Q: The target is a methylated-DNA--[protein]-cysteine S-methyltransferase from Bacillales, possibly a single domain: MKRIYWSNRTYESWTLYLAATENGLCYVGFNVQGLMDWVKAKLSAYQIEQRDEEIQPYAKELELYLKGERTFFTFASDMHGTKFQLAVWREIRNIPYGQTKTYSEIANQLQKPTAIRATAAAIGANPLLFVVPCHRVIGKNGQLTGYRGGLERKRQLVLMESMQD

The starting design is a 66-residue minibinder: MSLRQRLRRLYRRQMRKVRRFFRRHPPDVLPGSPGGRTPAAQAKYRRTLAFVMRFIARKLAREAAR

Predicted starting complex, target first:
Amino acid sequence: MKRIYWSNRTYESWTLYLAATENGLCYVGFNVQGLMDWVKAKLSAYQIEQRDEEIQPYAKELELYLKGERTFFTFASDMHGTKFQLAVWREIRNIPYGQTKTYSEIANQLQKPTAIRATAAAIGANPLLFVVPCHRVIGKNGQLTGYRGGLERKRQLVLMESMQD
Amino acid sequence: MSLRQRLRRLYRRQMRKVRRFFRRHPPDVLPGSPGGRTPAAQAKYRRTLAFVMRFIARKLAREAAR
Repeated sequence: MKRIYWSNRTYESWTLYLAATENGLCYVGFNVQGLMDWVKAKLSAYQIEQRDEEIQPYAKELELYLKGERTFFTFASDMHGTKFQLAVWREIRNIPYGQTKTYSEIANQLQKPTAIRATAAAIGANPLLFVVPCHRVIGKNGQLTGYRGGLERKRQLVLMESMQD
Repeated sequence: MSLRQRLRRLYRRQMRKVRRFFRRHPPDVLPGSPGGRTPAAQAKYRRTLAFVMRFIARKLAREAAR
């Protein structure tokens, strides 16, 4: 039987909801309903359980990232999505901490420059916030446009990362 | 350079980055506009400022511990 574990972790005003399989972290979000909906949609054959101990190593690294004490993660990720989504998320993982790219640039790097709307939709469907750093993708005039965690959090993350020396 | 001077330089450098960021990524509703004067809009800006100031404080604390 395949199992997926979940837990939460609060750091200051942010409460993170995390899910992981035996293969790695597969979901990061900001509310439990979003986590449950995602699991039902993508991993419906998995039995979901709350297991704080299984999740705490992931939660610890995410907290260090939010504190500005880490710019990288050491744990494995278990990504679930369509072939197109996985390609988009792979390109986004290449955006270094403290840098940004535009939606058009990501579409161009996929060699699909006419698929900007589809690329933006895949970016918005990212299940693994921070680790797949979709907050680093912005509009060409500097607009933040959208973020599954909310524009207020996106602004805070982009600002936080821009302050690295 | 003294610790106090190093901390002051770090703080000033970080604040320049904050000001540059808001020039490049202006808020959708400006604080001085009618929509920006609402309690909700003011709270949003205060939360972002508080987030940034806590982050800077942690950087200063790490610098002081070196």

Where do they meet?

A: Two binder helices lie against the target helix carrying E152, R155, L159, M160 and M163, with the target's acidic E12 and D165 in nearby loops. All structures and binding outcomes here are computed, not measured.

Q: What do the binder edits H25N, F55V and R58D do together?

A: Computed binding goes down sharply. Binder N25 loses a hydrogen bond to the target's G142 backbone, and the smaller V55 keeps target M160 but gives up K67, G68 and M163. Binder D58 trades a salt bridge with target E12 for a like charge near E69. Any of these could contribute.

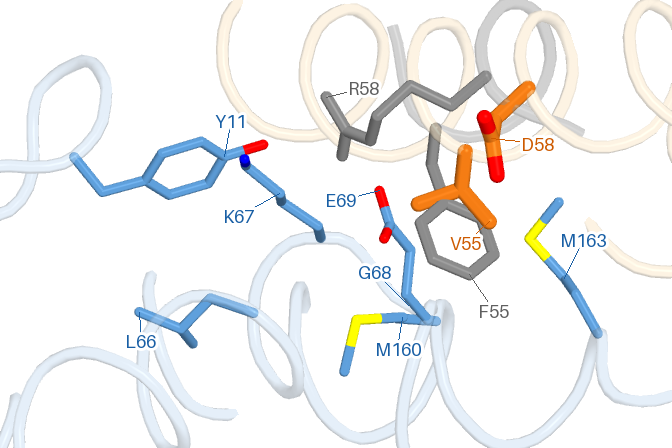
F55V and R58D near target Y11, K67, E69, M160 and M163, with old side chains gray, new ones orange and target residues blue. Each close-up shows one of several predicted models, with close polar atoms joined by dashes; only those that persist from model to model count as bonds in the text.

Q: What about K17R, R47K and K59R?

A: They lower computed binding. Binder positions 17 and 59 still pair with target D165, but 17 loses a hydrogen bond to the target's Q164 backbone, and 47 its salt bridge with target E152. Keeping a charge does not guarantee keeping its contacts.

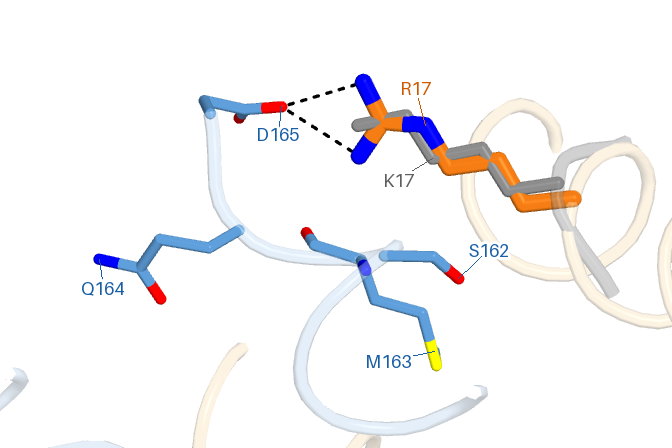
K17R beside target S162, M163, Q164 and D165.

Q: And R24H?

A: Computed binding holds steady, so the starting design stays. Either side chain only grazes target N141 and G142, leaving little to gain or lose.

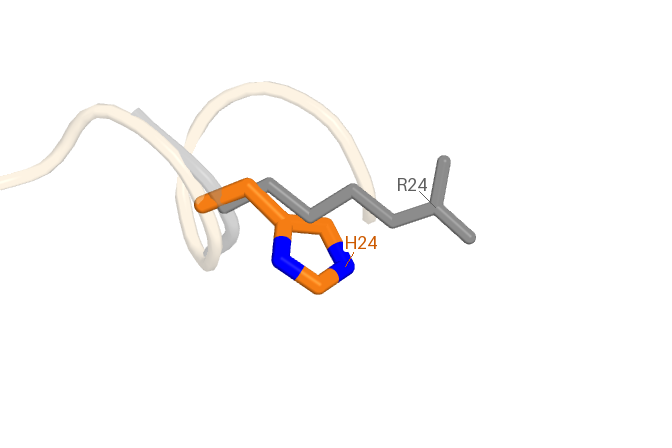
R24H, with no target residue close enough to draw.

Q: How does P26M fare?

A: Computed binding goes up, making this the best design so far. In the binder's loop, proline hardly reaches target R155, while methionine rests against it. The longer, flexible side chain probably covers more of the arginine.

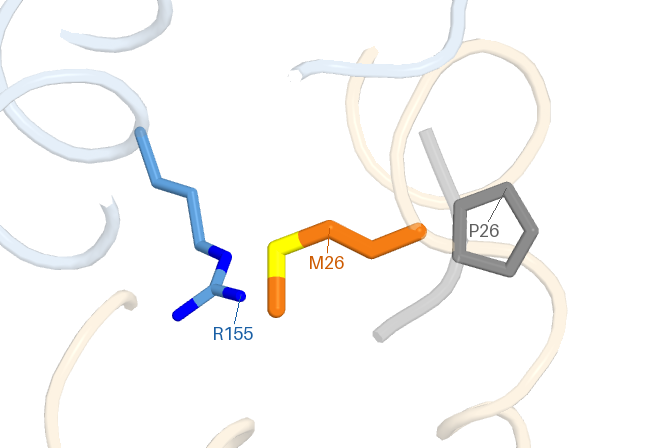
P26M beside target R155.

Q: From there, what do R13Y and M26E give?

A: A rise in computed binding, and both edits carry forward. Binder E26 lies against target L144 and R155 and forms a salt bridge with the latter, while Y13, in the first helix, gives up one with target D165. The new charge pair plausibly drives the gain, though this trial does not isolate it.

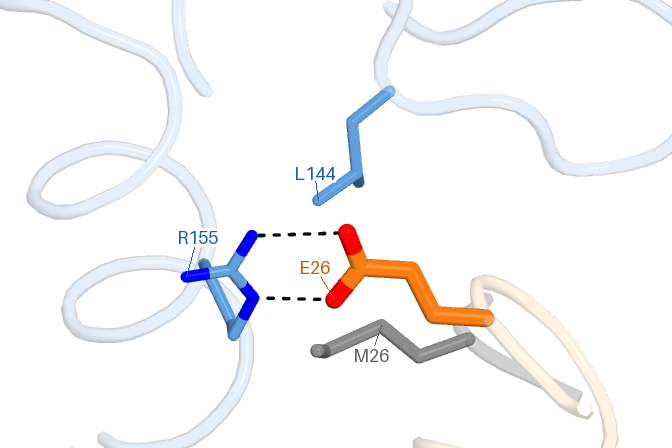
M26E beside target L144 and R155.

Q: What happens with Y13Q and F51S?

A: Computed binding falls steeply. Binder position 13 has little contact to lose, but F51, in the second helix, sits against target W14, Q156 and M160, whereas serine only skims Q156. Losing that large hydrophobic ring is the likelier cause.

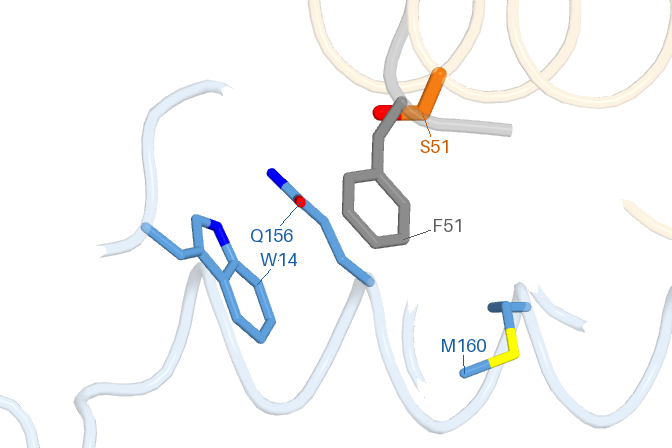
F51S near target W14, Q156 and M160.

Q: And Y13R, V52G and F55I?

A: Computed binding goes up, and this becomes the best design so far. Binder R13 regains its salt bridge with target D165. Binder I55 contacts target M160 and M163, where phenylalanine meets K67, G68 and M160, while G52 largely lets go of target L159 and M163. Smaller side chains may let the helix settle differently, but no single edit can take the credit.

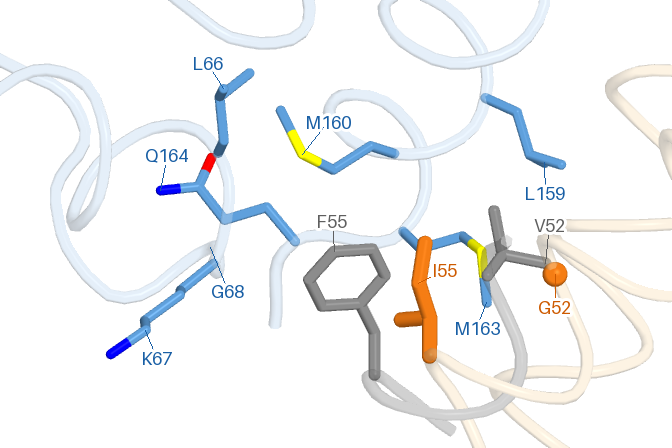
F55I and V52G near target K67, G68, L159, M160 and M163.

Q: What comes of Q14I with T48I?

A: A large drop in computed binding. Binder I14 still touches target M163, but its side chain cannot make glutamine's hydrogen bonds to that residue's backbone and to D165. Binder I48 gains contact with target R155. The lost polar bonds or the added bulk could be responsible.

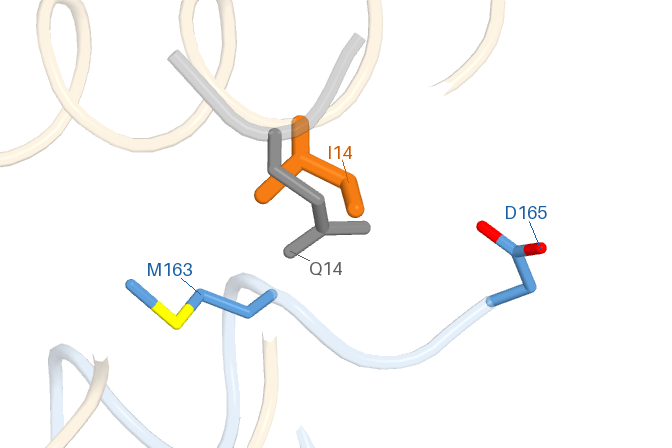
Q14I beside target M163 and D165.

Q: How about E26M and K44A?

A: Computed binding barely moves, and neither edit is kept. Binder M26 loses the salt bridge with target R155, while A44 removes a positive charge beside that same arginine. A lost attraction and a relieved repulsion may cancel.

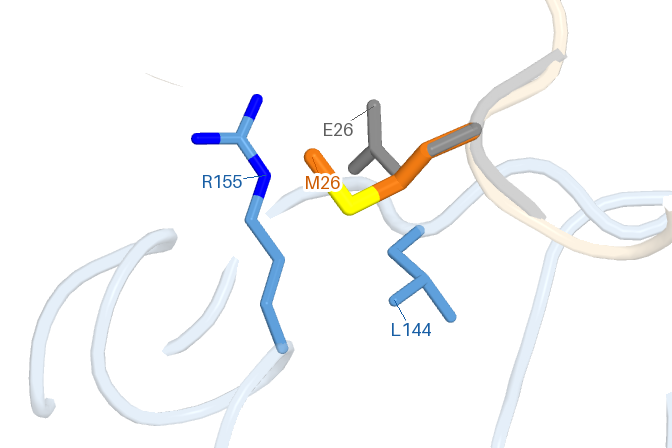
E26M beside target L144 and R155.

Q: What does F21Y do?

A: It leaves computed binding about level, so F21 stays. Tyrosine in the binder's first helix retains target V158 and L159 but loses L144 and R155, suggesting that the retained hydrophobic contacts are enough.

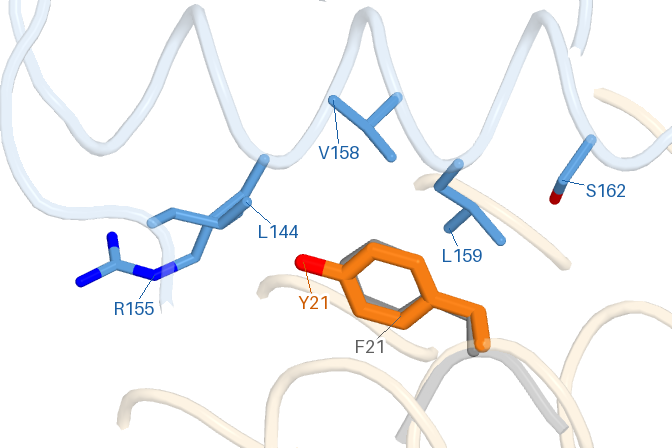
F21Y among target L144, R155, V158, L159 and S162.

Q: And R47H?

A: Computed binding is essentially unchanged, and R47 remains. Histidine replaces the salt bridge to target E152 with a hydrogen bond and close packing, and avoids arginine's like charge near target R155. It looks like an even trade.

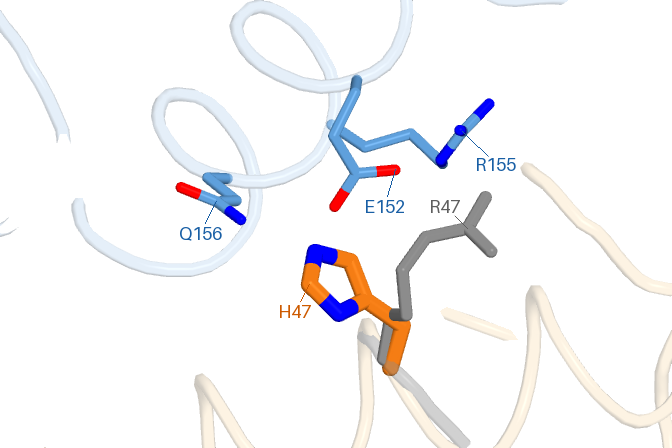
R47H near target E152, R155 and Q156.

Q: What about R47E with G52W?

A: Computed binding goes down a long way. Binder E47 puts a negative charge beside target E152, where there was a salt bridge. Binder W52 reaches target L159 and M163, but the binder's V18, F21 and H25 each lose a contact. Repulsion, crowding or both may be at work.

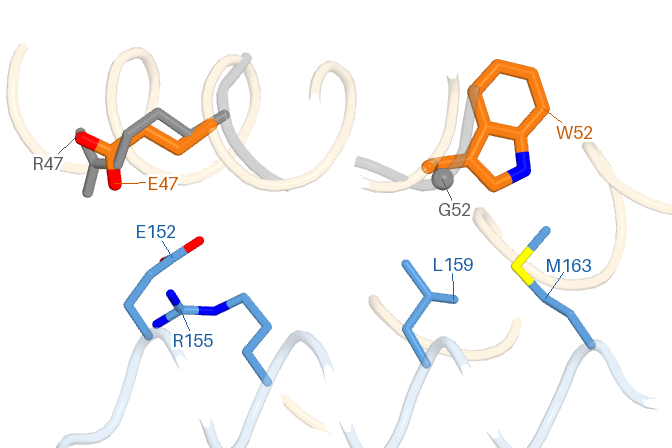
R47E and G52W near target E152, R155, L159 and M163.

Q: How does K59Y compare?

A: Computed binding is much the same, so K59 stays. Tyrosine keeps the hydrogen bond to the target's M163 backbone, and packing and hydrogen bonding with target D165 apparently make up for the lost salt bridge.

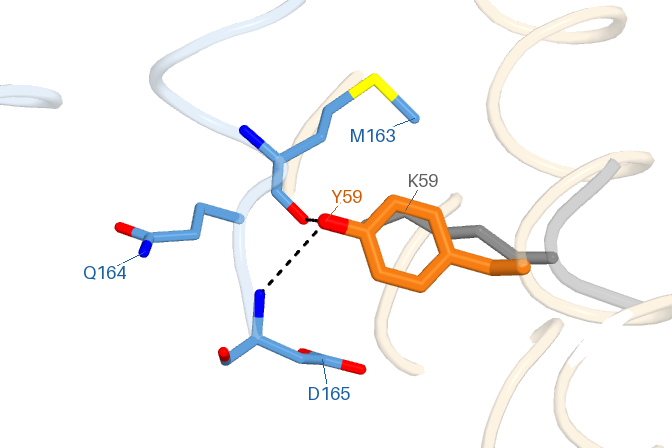
K59Y beside target M163, Q164 and D165.

Q: And H25Y?

A: There is no real change in computed binding, and H25 remains. Tyrosine shifts the hydrogen bond from the target's G142 backbone to T100 and also reaches I138, while binder F21 loses target L144. Touching more of the target need not improve a prediction.

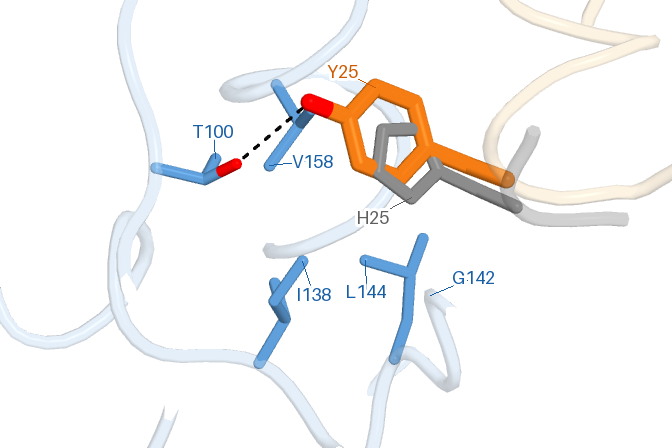
H25Y among target T100, I138, G142, L144 and V158.

Q: What do R13N, F51N and I55F do?

A: Computed binding plunges. The variant cannot be placed reliably on the target, so there are no new contacts to explain it. Removing binder F51 from target Q156 and M160 is a suspect, as in the F51S trial, but the other edits may contribute.

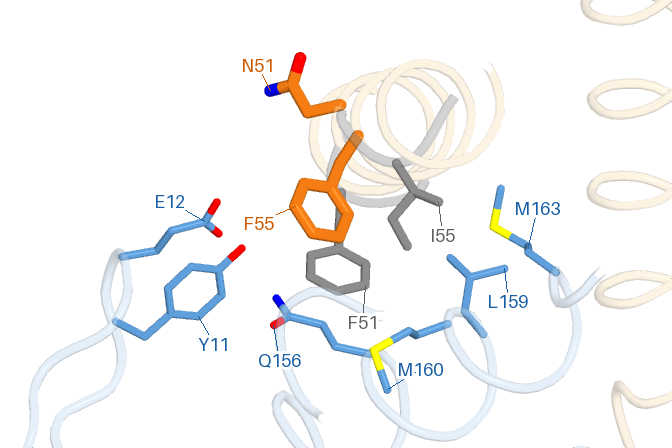
I55F and F51N laid onto the earlier design's pose, near target Y11, E12, Q156, L159, M160 and M163.

Q: What about K17R, K44W and R58Y?

A: Computed binding goes down. Binder R17 keeps lysine's contacts, and W44 lies against target R155 without a like charge. Binder Y58, however, exchanges the salt bridge with target E12 for a hydrogen bond and packing with E69. That may be the cost, although K17R also features in an earlier decline.

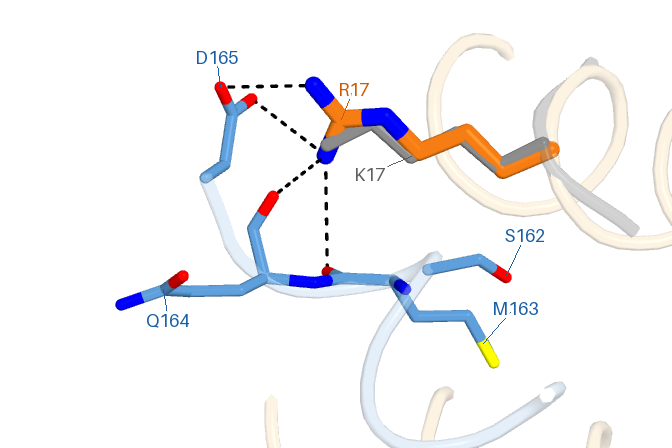
K17R near target S162, M163, Q164 and D165.

Q: And F21M, E26A and F51H?

A: They send computed binding far down. Binder M21 holds only target L159, A26 loses the salt bridge with target R155, and H51 keeps target Q156 but not M160. Contact thins in several places at once, so the blame cannot be divided.

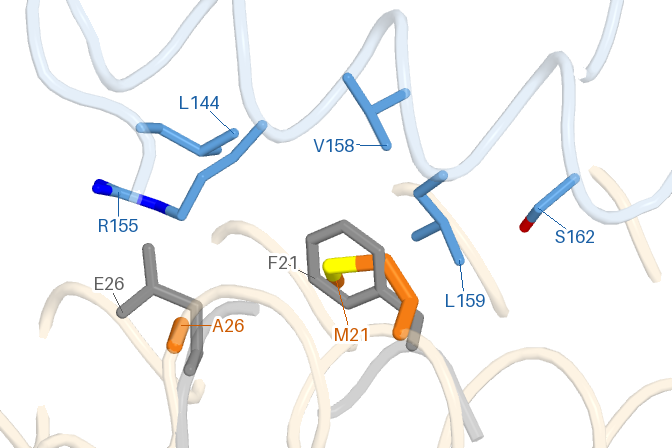
F21M and E26A near target L144, R155, V158 and L159.

Q: How does R13I fare?

A: Computed binding stays about even, and the edit is not kept. Isoleucine loses the salt bridge with target D165 and finds no lasting contact. That bridge seems dispensable, perhaps because binder K17 and K59 also pair with D165.

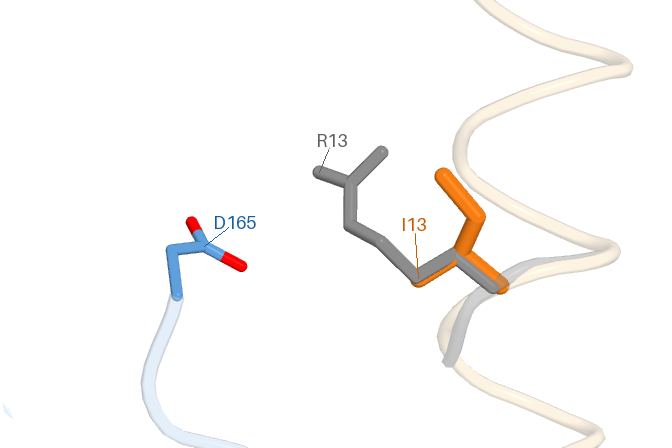
R13I near target D165.

Q: What about E26M, K44A and R47K?

A: Computed binding shows little change, and none is kept. Binder M26 and A44 again remove both an attraction and a repulsion at target R155. This time binder K47 does form a salt bridge with target E152, so lysine can apparently serve there.

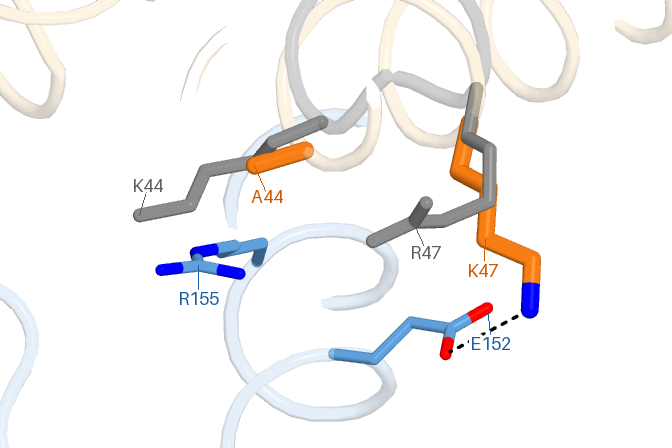
R47K and K44A near target E152 and R155.

Q: Which design is best overall?

A: The one from the Y13R, V52G and F55I trial. It differs from the start by P26E, V52G and F55I, with much higher computed binding and a confidently predicted interface.

Its sequence is: MSLRQRLRRLYRRQMRKVRRFFRRHEPDVLPGSPGGRTPAAQAKYRRTLAFGMRIIARKLAREAAR

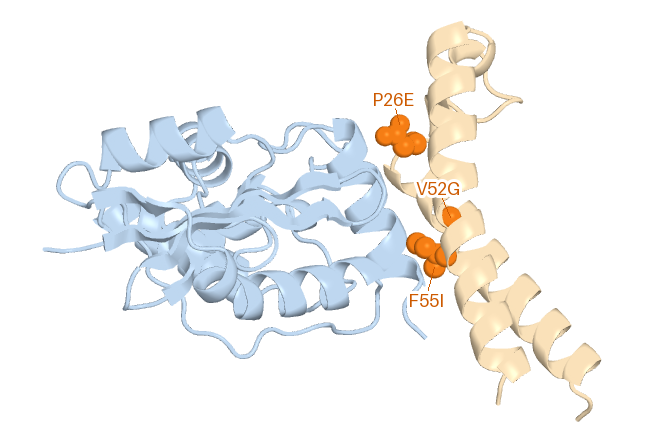
The whole final complex, with the target pale blue, the binder pale orange and side chains that differ from the start as orange spheres.

Q: What does this target want from a binder?

A: The predictions favor hydrophobic cover along the target helix: phenylalanine or tyrosine at binder position 21 against target V158 and L159, binder F51 against target Q156 and M160, and binder V18, I55 and I56 around target M163. Glycine at binder position 52 does well alongside I55.

Around that core, they favor complementary polar side chains: binder E26 for target R155, arginine or histidine at 47 for target E152, binder R58 for target E12, and binder Q14 and K17 for the target's end, M163 to D165. Binder positions 13, 24, 25 and 59 tolerate the single edits tried.

They disfavor variants that replace binder F51 or R58, pair Q14I with T48I, or combine an acid at 47 with tryptophan at 52. Each of those warnings comes from combined edits, so the share owed to any one position remains an inference.